The starting design was a 65-residue minibinder aimed at a C1q domain-containing protein from the mussel Mytilus, and it did not sit on that target in any reliably predicted way. All structures and effects described here came from computation, not from experiment.

Target: MAKNSVALQNLPSKSVVVFNSAITNLGNGYNSYTGIFTAPSNGVYAFSWTIVGHQGKTFYTELTLNGNVVARNYVSAVNVQDHPSGSQNVVLEIKKNDKVLVRVLAGHKGQYMYADGWSSFSGYKL

Starting design: MIYVASIKNGRVRNFVVLKNETLLEIFKKLFPADEYKYLKDEKEFDEFFERFPEEEERKARRRRQ

Co-folded model of the target and the binder:
Amino acid sequence: MAKNSVALQNLPSKSVVVFNSAITNLGNGYNSYTGIFTAPSNGVYAFSWTIVGHQGKTFYTELTLNGNVVARNYVSAVNVQDHPSGSQNVVLEIKKNDKVLVRVLAGHKGQYMYADGWSSFSGYKL
Amino acid sequence: MIYVASIKNGRVRNFVVLKNETLLEIFKKLFPADEYKYLKDEKEFDEFFERFPEEEERKARRRRQ
């Protein structure tokens, strides 16, 4: 029985994407139950996230700062033969206690995303 | 606000909103691309973004027929 792969499937529009095992350099600011990064200090941060999808499925995402969209990521399964993937990056000037998260793109469903070491979310203060 | 789509190998790679020119320069150094398309405002950014997923979905449906 295969227990090591976790997929997120059929997530509604604007659902927060929770990254549980492939989080790097986010420290204590990332809550792995809610998927919300709360900035521990003022600064300029770089965030990156990679979505690994499934052939024939879509999983479009956006990154928000305090609810405002600041970057979007398209993973199009129609142009890849195995496991389509897309990475996005953003540089943000943020304040302590600002909230950053990745969510399913407004107006779309998150059909299929591989989690648990495949898809990732990382950030670092510059 | 600076609204930008970066292009690499003929495809949009990044689709981001950057606060100012300083952050744009940092972004370009960290995430280089072949070309950068600057959009005038939030409306143009949203309109450009909305067209892109629809075109990819239309191409997928056409290919399956």

Each candidate was made from, and compared with, the best design so far, called the template. All edits were in the binder, and target residues are identified as such.

The first candidate, p.Pro53Lys, was predicted to improve binding and became the template. The binder now had a defined pose, with Lys53 in its second helix lying against the target's Tyr60, Leu105 and His108 and hydrogen bonding to the histidine. Replacing proline may have both regularized the helix and supplied the reach for this patch.

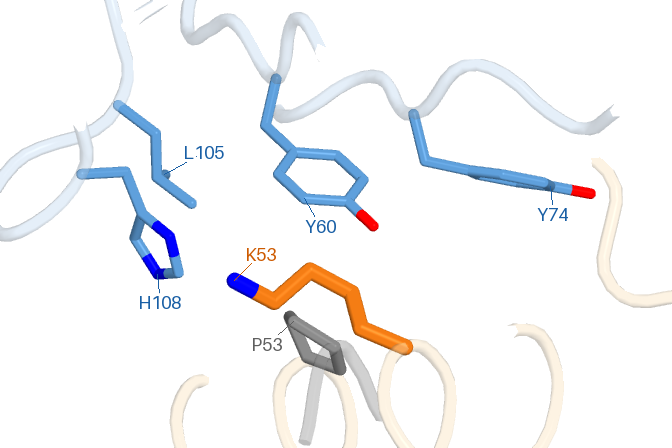
p.Pro53Lys near target Tyr60, Leu105 and His108, with the old side chain gray, the new one orange and target residues blue. Only one of the repeated predictions is pictured each time, with dashes for its possible hydrogen bonds; some don't hold up in repeat predictions, and the text doesn't count them.

With p.Leu23Phe and p.Phe31Tyr together, predicted affinity decreased sharply, and no reliable pose remained. Leu23, in the first helix, had rested on the target's Val44, and Phe31, in a loop, on its Asn89. Either the added bulk or the new hydroxyl could have been responsible.

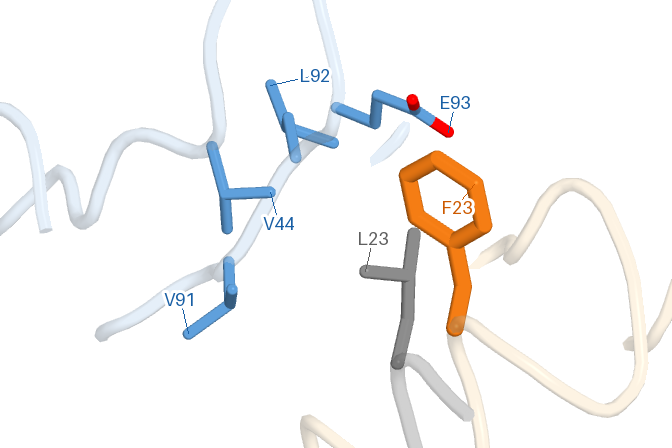
p.Leu23Phe beside target Val44, Val91, Leu92 and Glu93.

p.Phe27Ile was predicted to be very harmful, and the pose again became uncertain. Phe27, in the first helix, had covered the target's Asn89 and Val91. A shorter, branched side chain probably could not replace that broad ring.

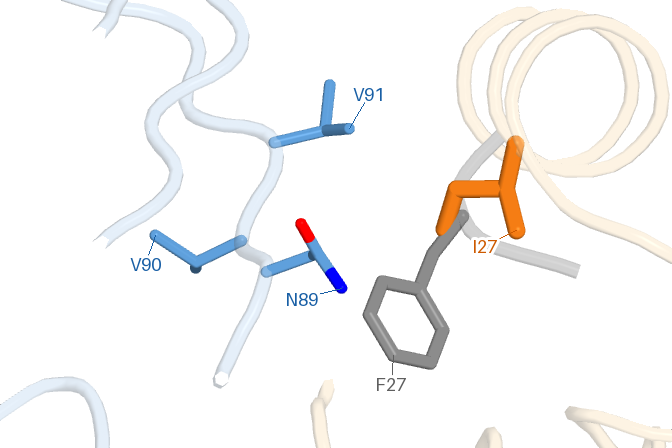
p.Phe27Ile beside target Asn89, Val90 and Val91.

p.Glu50Asp was predicted to be harmless but no improvement, so the template stayed. Glu50, in the second helix, had only grazed the target's Leu105 and His108, and aspartate made no lasting contact. The target's Tyr74 lost a hydrogen bond to the binder's Val12 backbone but gained packing from the second helix.

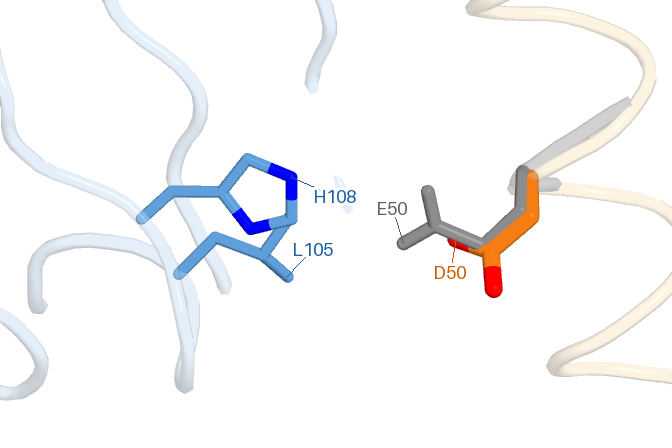
p.Glu50Asp near target Leu105 and His108.

The candidate combining p.Phe15Ile and p.Phe45Trp was predicted to bind much more tightly, and both edits were carried forward. In the second strand, Ile15 kept the backbone hydrogen bond to the target's Arg72 and the packing on its Tyr74, though it no longer packed on the arginine. In the second helix, Phe45 had just brushed Arg72, whereas Trp45 spread across the target strand from Val69 to Arg72. The binder also gained contacts with target residues Val91 to Glu93. The larger ring was a plausible contributor, but neither edit was tested alone.

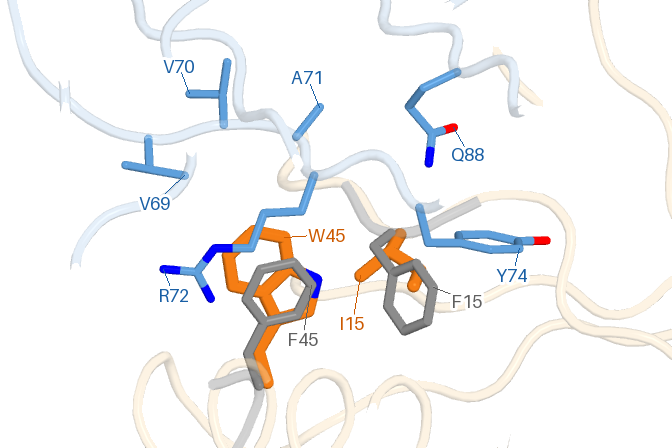
p.Phe15Ile and p.Phe45Trp with target Val69 to Arg72, Tyr74 and Gln88.

p.Glu57Arg was predicted to impair binding. Glu57, in the second helix, had hydrogen bonded to the target's Tyr60, which arginine hardly reached. A carboxylate readily accepts a bond from a tyrosine hydroxyl, and losing that probably explained the decline.

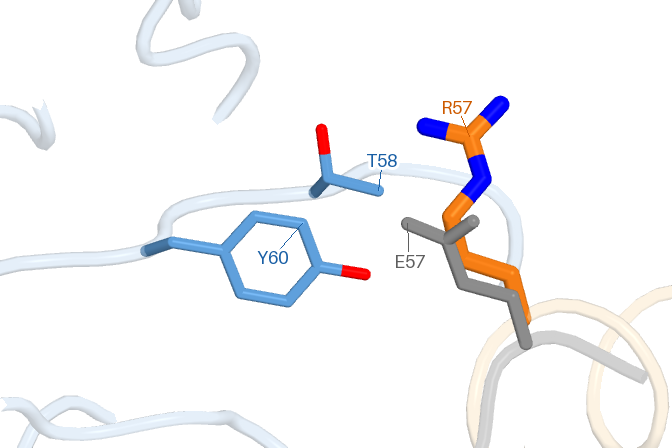
p.Glu57Arg near target Thr58 and Tyr60.

Predicted affinity was essentially unchanged by p.Arg64His, which was not kept. Neither side chain made a persistent target contact from this spot near the binder's C-terminus.

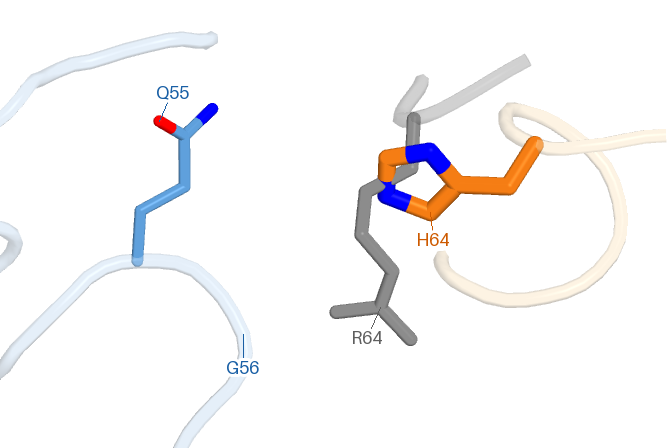
p.Arg64His near target Gln55 and Gly56.

Pairing p.Val17Ile with p.Trp45Tyr gave what was expected to be a much weaker binder. Like valine, Ile17 in the second strand packed on the target's Val70 and hydrogen bonded to its backbone. Tyr45, however, only skimmed the strand that tryptophan had covered. The backbone bond from Ile15 to the target's Arg72 also disappeared, as did packing by Val16 and Lys19. The contacts cast more suspicion on the smaller ring.

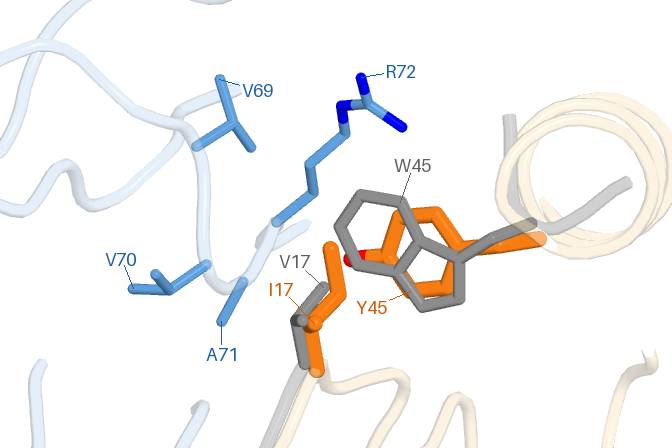
p.Trp45Tyr and p.Val17Ile along target Val69 to Arg72.

Predicted affinity decreased with p.Glu56Lys. Glu56, in the second helix, had lightly touched the target's Ser76, Ala77 and Val78, while lysine leaned on its Tyr74 instead. The contacts did not explain the loss, though the charge reversal may have mattered.

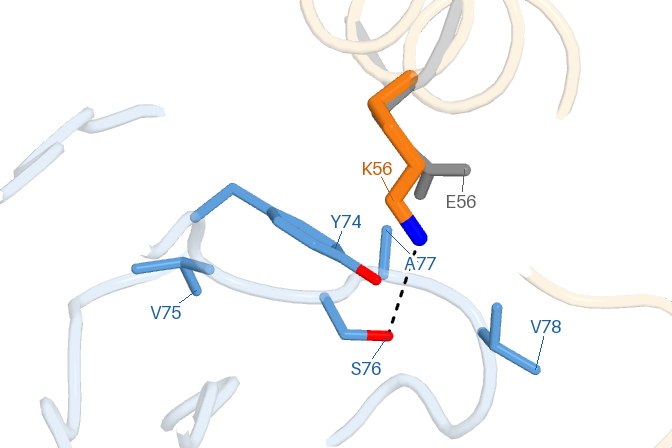
p.Glu56Lys beside target Tyr74 to Val78.

Together, p.Leu18Pro and p.Leu23Asp were predicted to impair binding severely, leaving no dependable pose. Leu18 had packed on the target's Val91, and Leu23 on its Val44, Leu92 and Glu93. Proline can disrupt a strand, and aspartate would put a negative charge on a largely nonpolar patch beside a glutamate, so either might have sufficed.

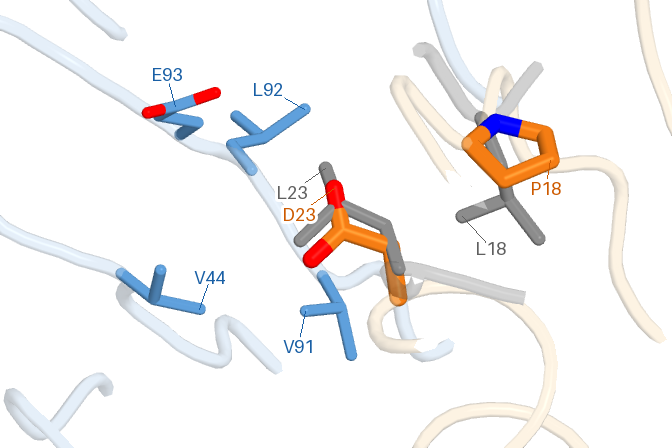
p.Leu23Asp and p.Leu18Pro, laid onto the template's pose, near target Val44, Val91, Leu92 and Glu93.

A candidate carrying p.Phe31Val and p.Ala60Gln was predicted to bind far more weakly. Val31 still met the target's Asn89, but its neighbor Leu30 came off the target's Leu126. Position 60, in the second helix, made only glancing contacts with either side chain. Shrinking residue 31 may have loosened the local packing, although the effects could not be separated.

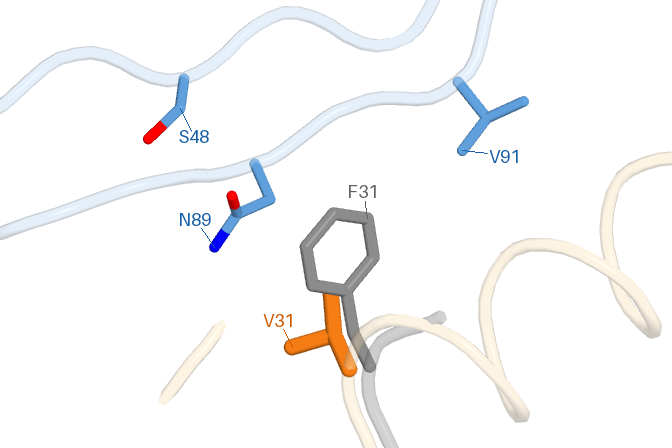
p.Phe31Val near target Ser48, Asn89 and Val91.

The combination of p.Glu56Ala and p.Glu57Phe was predicted to be strongly harmful. Neither new residue held a target contact, so the hydrogen bond to the target's Tyr60 was gone. Farther off, Leu18 and Lys19 lost their packing on the target's Val91 and Glu93. Nonpolar side chains seemed a poor substitute for this acidic pair.

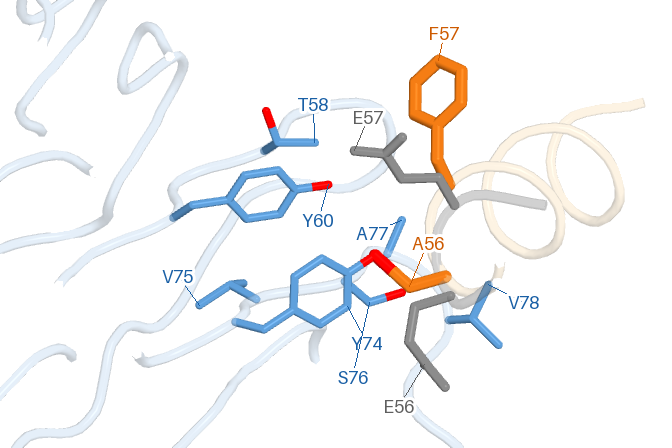
p.Glu56Ala and p.Glu57Phe near target Thr58, Tyr60 and Tyr74 to Val78.

On its own, p.Val17Ile was predicted to be helpful, and it joined the template. The backbone bond and packing with the target's Val70 were the same as before, so any benefit presumably came from the extra carbon filling space more snugly. This also pointed to p.Trp45Tyr as the damaging half of the earlier pair.

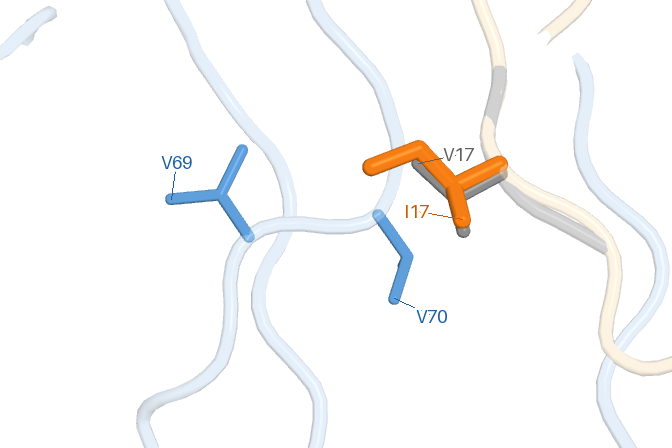
p.Val17Ile beside target Val69 and Val70.

Predicted affinity increased with p.Leu23Ile and p.Lys53Arg, and both were retained. Ile23 stayed on the target's Val44 and Glu93 but traded Leu92 for Val91, which the binder's Phe31 now also reached. Arg53 kept packing on the target's Tyr60 and His108, without lysine's hydrogen bond or its contact with Leu105. Closer packing around Val91 may have contributed, but neither edit could be credited individually.

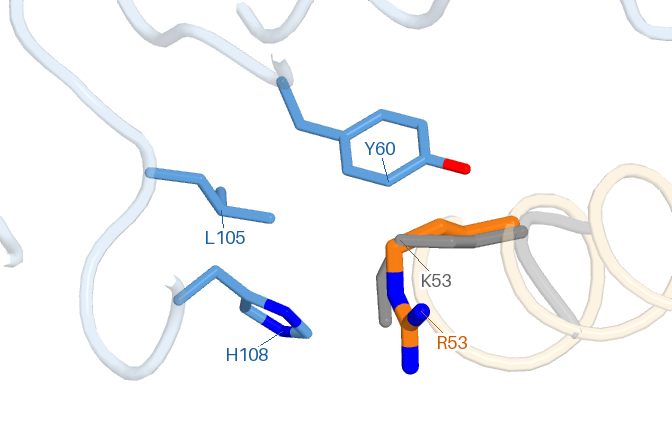
p.Lys53Arg beside target Tyr60, Leu105 and His108.

The p.Ile15Ala candidate was expected to be a far weaker binder. The backbone bond to the target's Arg72 survived, but Trp45 lost its packing on the target's Val70. Ile15's side chain had no steady target contact in this template, so its bulk may have served to support nearby binder residues.

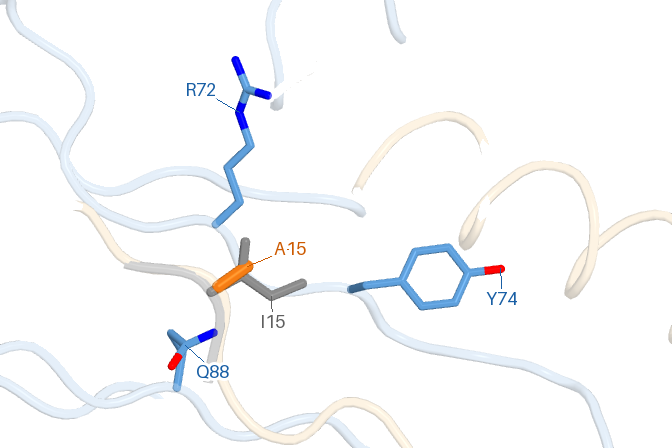
p.Ile15Ala near target Arg72, Tyr74 and Gln88.

Combining p.Phe31Ser and p.Asp46Trp was predicted to impair binding greatly. Ser31 hydrogen bonded to the target's Asn89, replacing the ring's packing on Asn89 and Val91. In the second helix, Trp46 lay against the target's Arg72, where aspartate had formed a salt bridge. The new contacts apparently did not make up for the lost ring and charge pair.

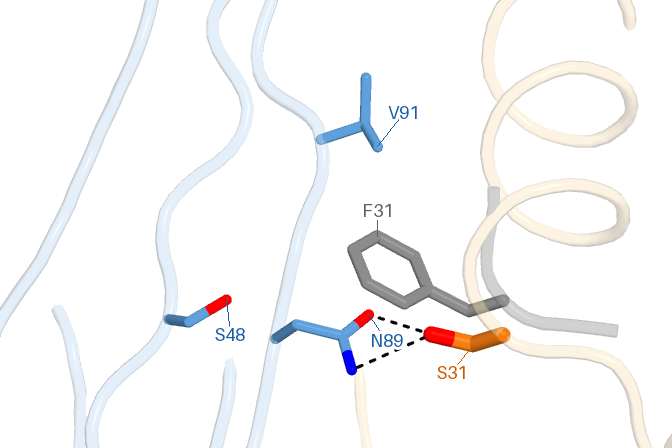
p.Phe31Ser near target Ser48, Asn89 and Val91.

For p.Val12Glu, predicted affinity decreased steeply, and the binder could no longer be placed with confidence. Val12, in the second strand, had no steady target contact in the template, so the contacts offered no explanation. Glutamate may have destabilized the strand or brought a charge too near the interface.

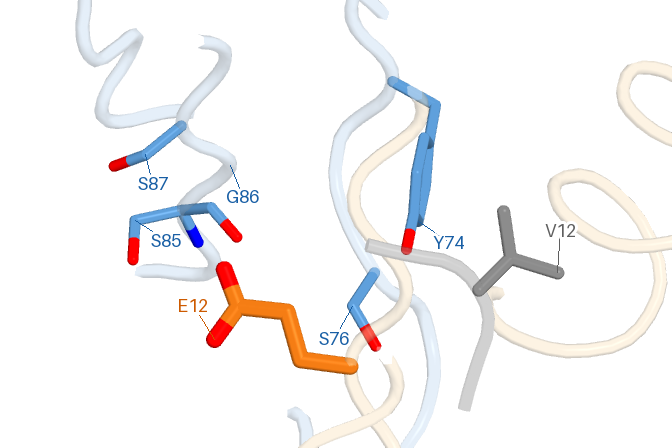
p.Val12Glu, laid onto the template's pose, near target Tyr74, Ser76 and Ser85 to Ser87.

Next door, p.Arg13Ser was predicted to be harmless, with no gain, and was not adopted. Arg13 had only brushed the target's Ser87 and Gln88. The backbones of Ser13 and Ile15 now hydrogen bonded to Gln88, while the binder's Asn14 switched from Gln88 to the target's Asn89, apparently an even exchange.

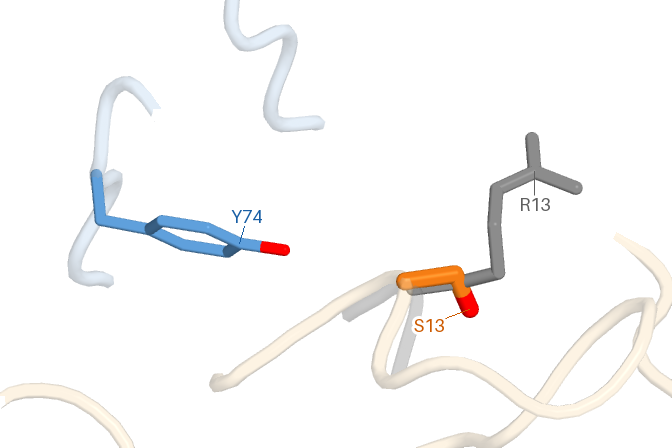
p.Arg13Ser with target Tyr74.

p.Phe31Trp left predicted affinity about where it was, and the template stood. Tryptophan covered the target's Asn89 and Val91 as phenylalanine had, and the binder's Ile26 also reached Val91. The site seemed to accept a larger ring without rewarding it.

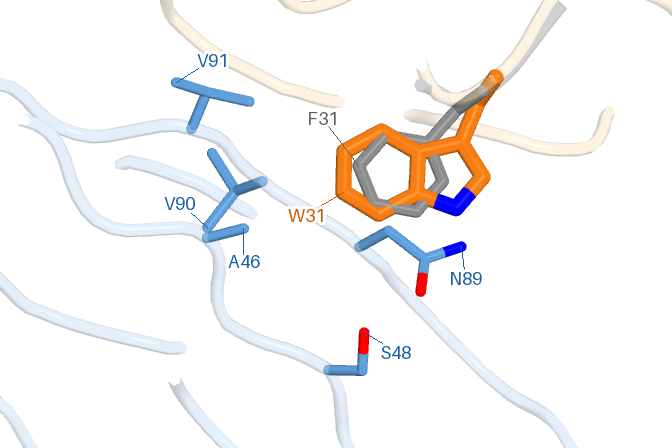
p.Phe31Trp near target Ala46, Ser48 and Asn89 to Val91.

The best design overall therefore carried p.Phe15Ile, p.Val17Ile, p.Leu23Ile, p.Phe45Trp and p.Pro53Arg, the last by way of lysine. It had a confidently modelled interface and was predicted to bind much more tightly than the starting design.

Final design: MIYVASIKNGRVRNIVILKNETILEIFKKLFPADEYKYLKDEKEWDEFFERFREEEERKARRRRQ

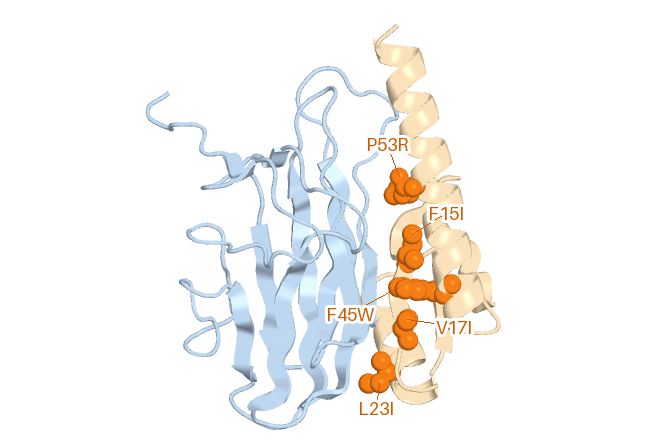
The final complex, with the target pale blue, the binder pale orange and side chains that differ from the start as orange spheres.

Against this target, the predictions favored a binder strand pairing with the backbone of the target's Val70 and Arg72, with isoleucine at binder positions 15 and 17 and a tryptophan at 45 covering that same target strand. They also favored nonpolar packing on the target's Val44, Asn89 and Val91, supplied by an aliphatic residue at 23, phenylalanine at 27, and phenylalanine or tryptophan at 31. Along the second helix, the preferred designs had Asp46 paired with the target's Arg72, lysine or arginine at 53 against its Tyr60 and His108, and glutamates at 56 and 57, the latter hydrogen bonding to Tyr60.

The changes to avoid, by prediction, were smaller side chains at 15, 27 or 45, glutamate at 12, proline at 53, and charge reversal at 56 or 57. Small residues at 31, proline at 18, aspartate or phenylalanine at 23 and loss of Asp46 were also suspect, though tested only in pairs. Positions 13, 50 and 64 tolerated the edits tried but showed no predicted gain.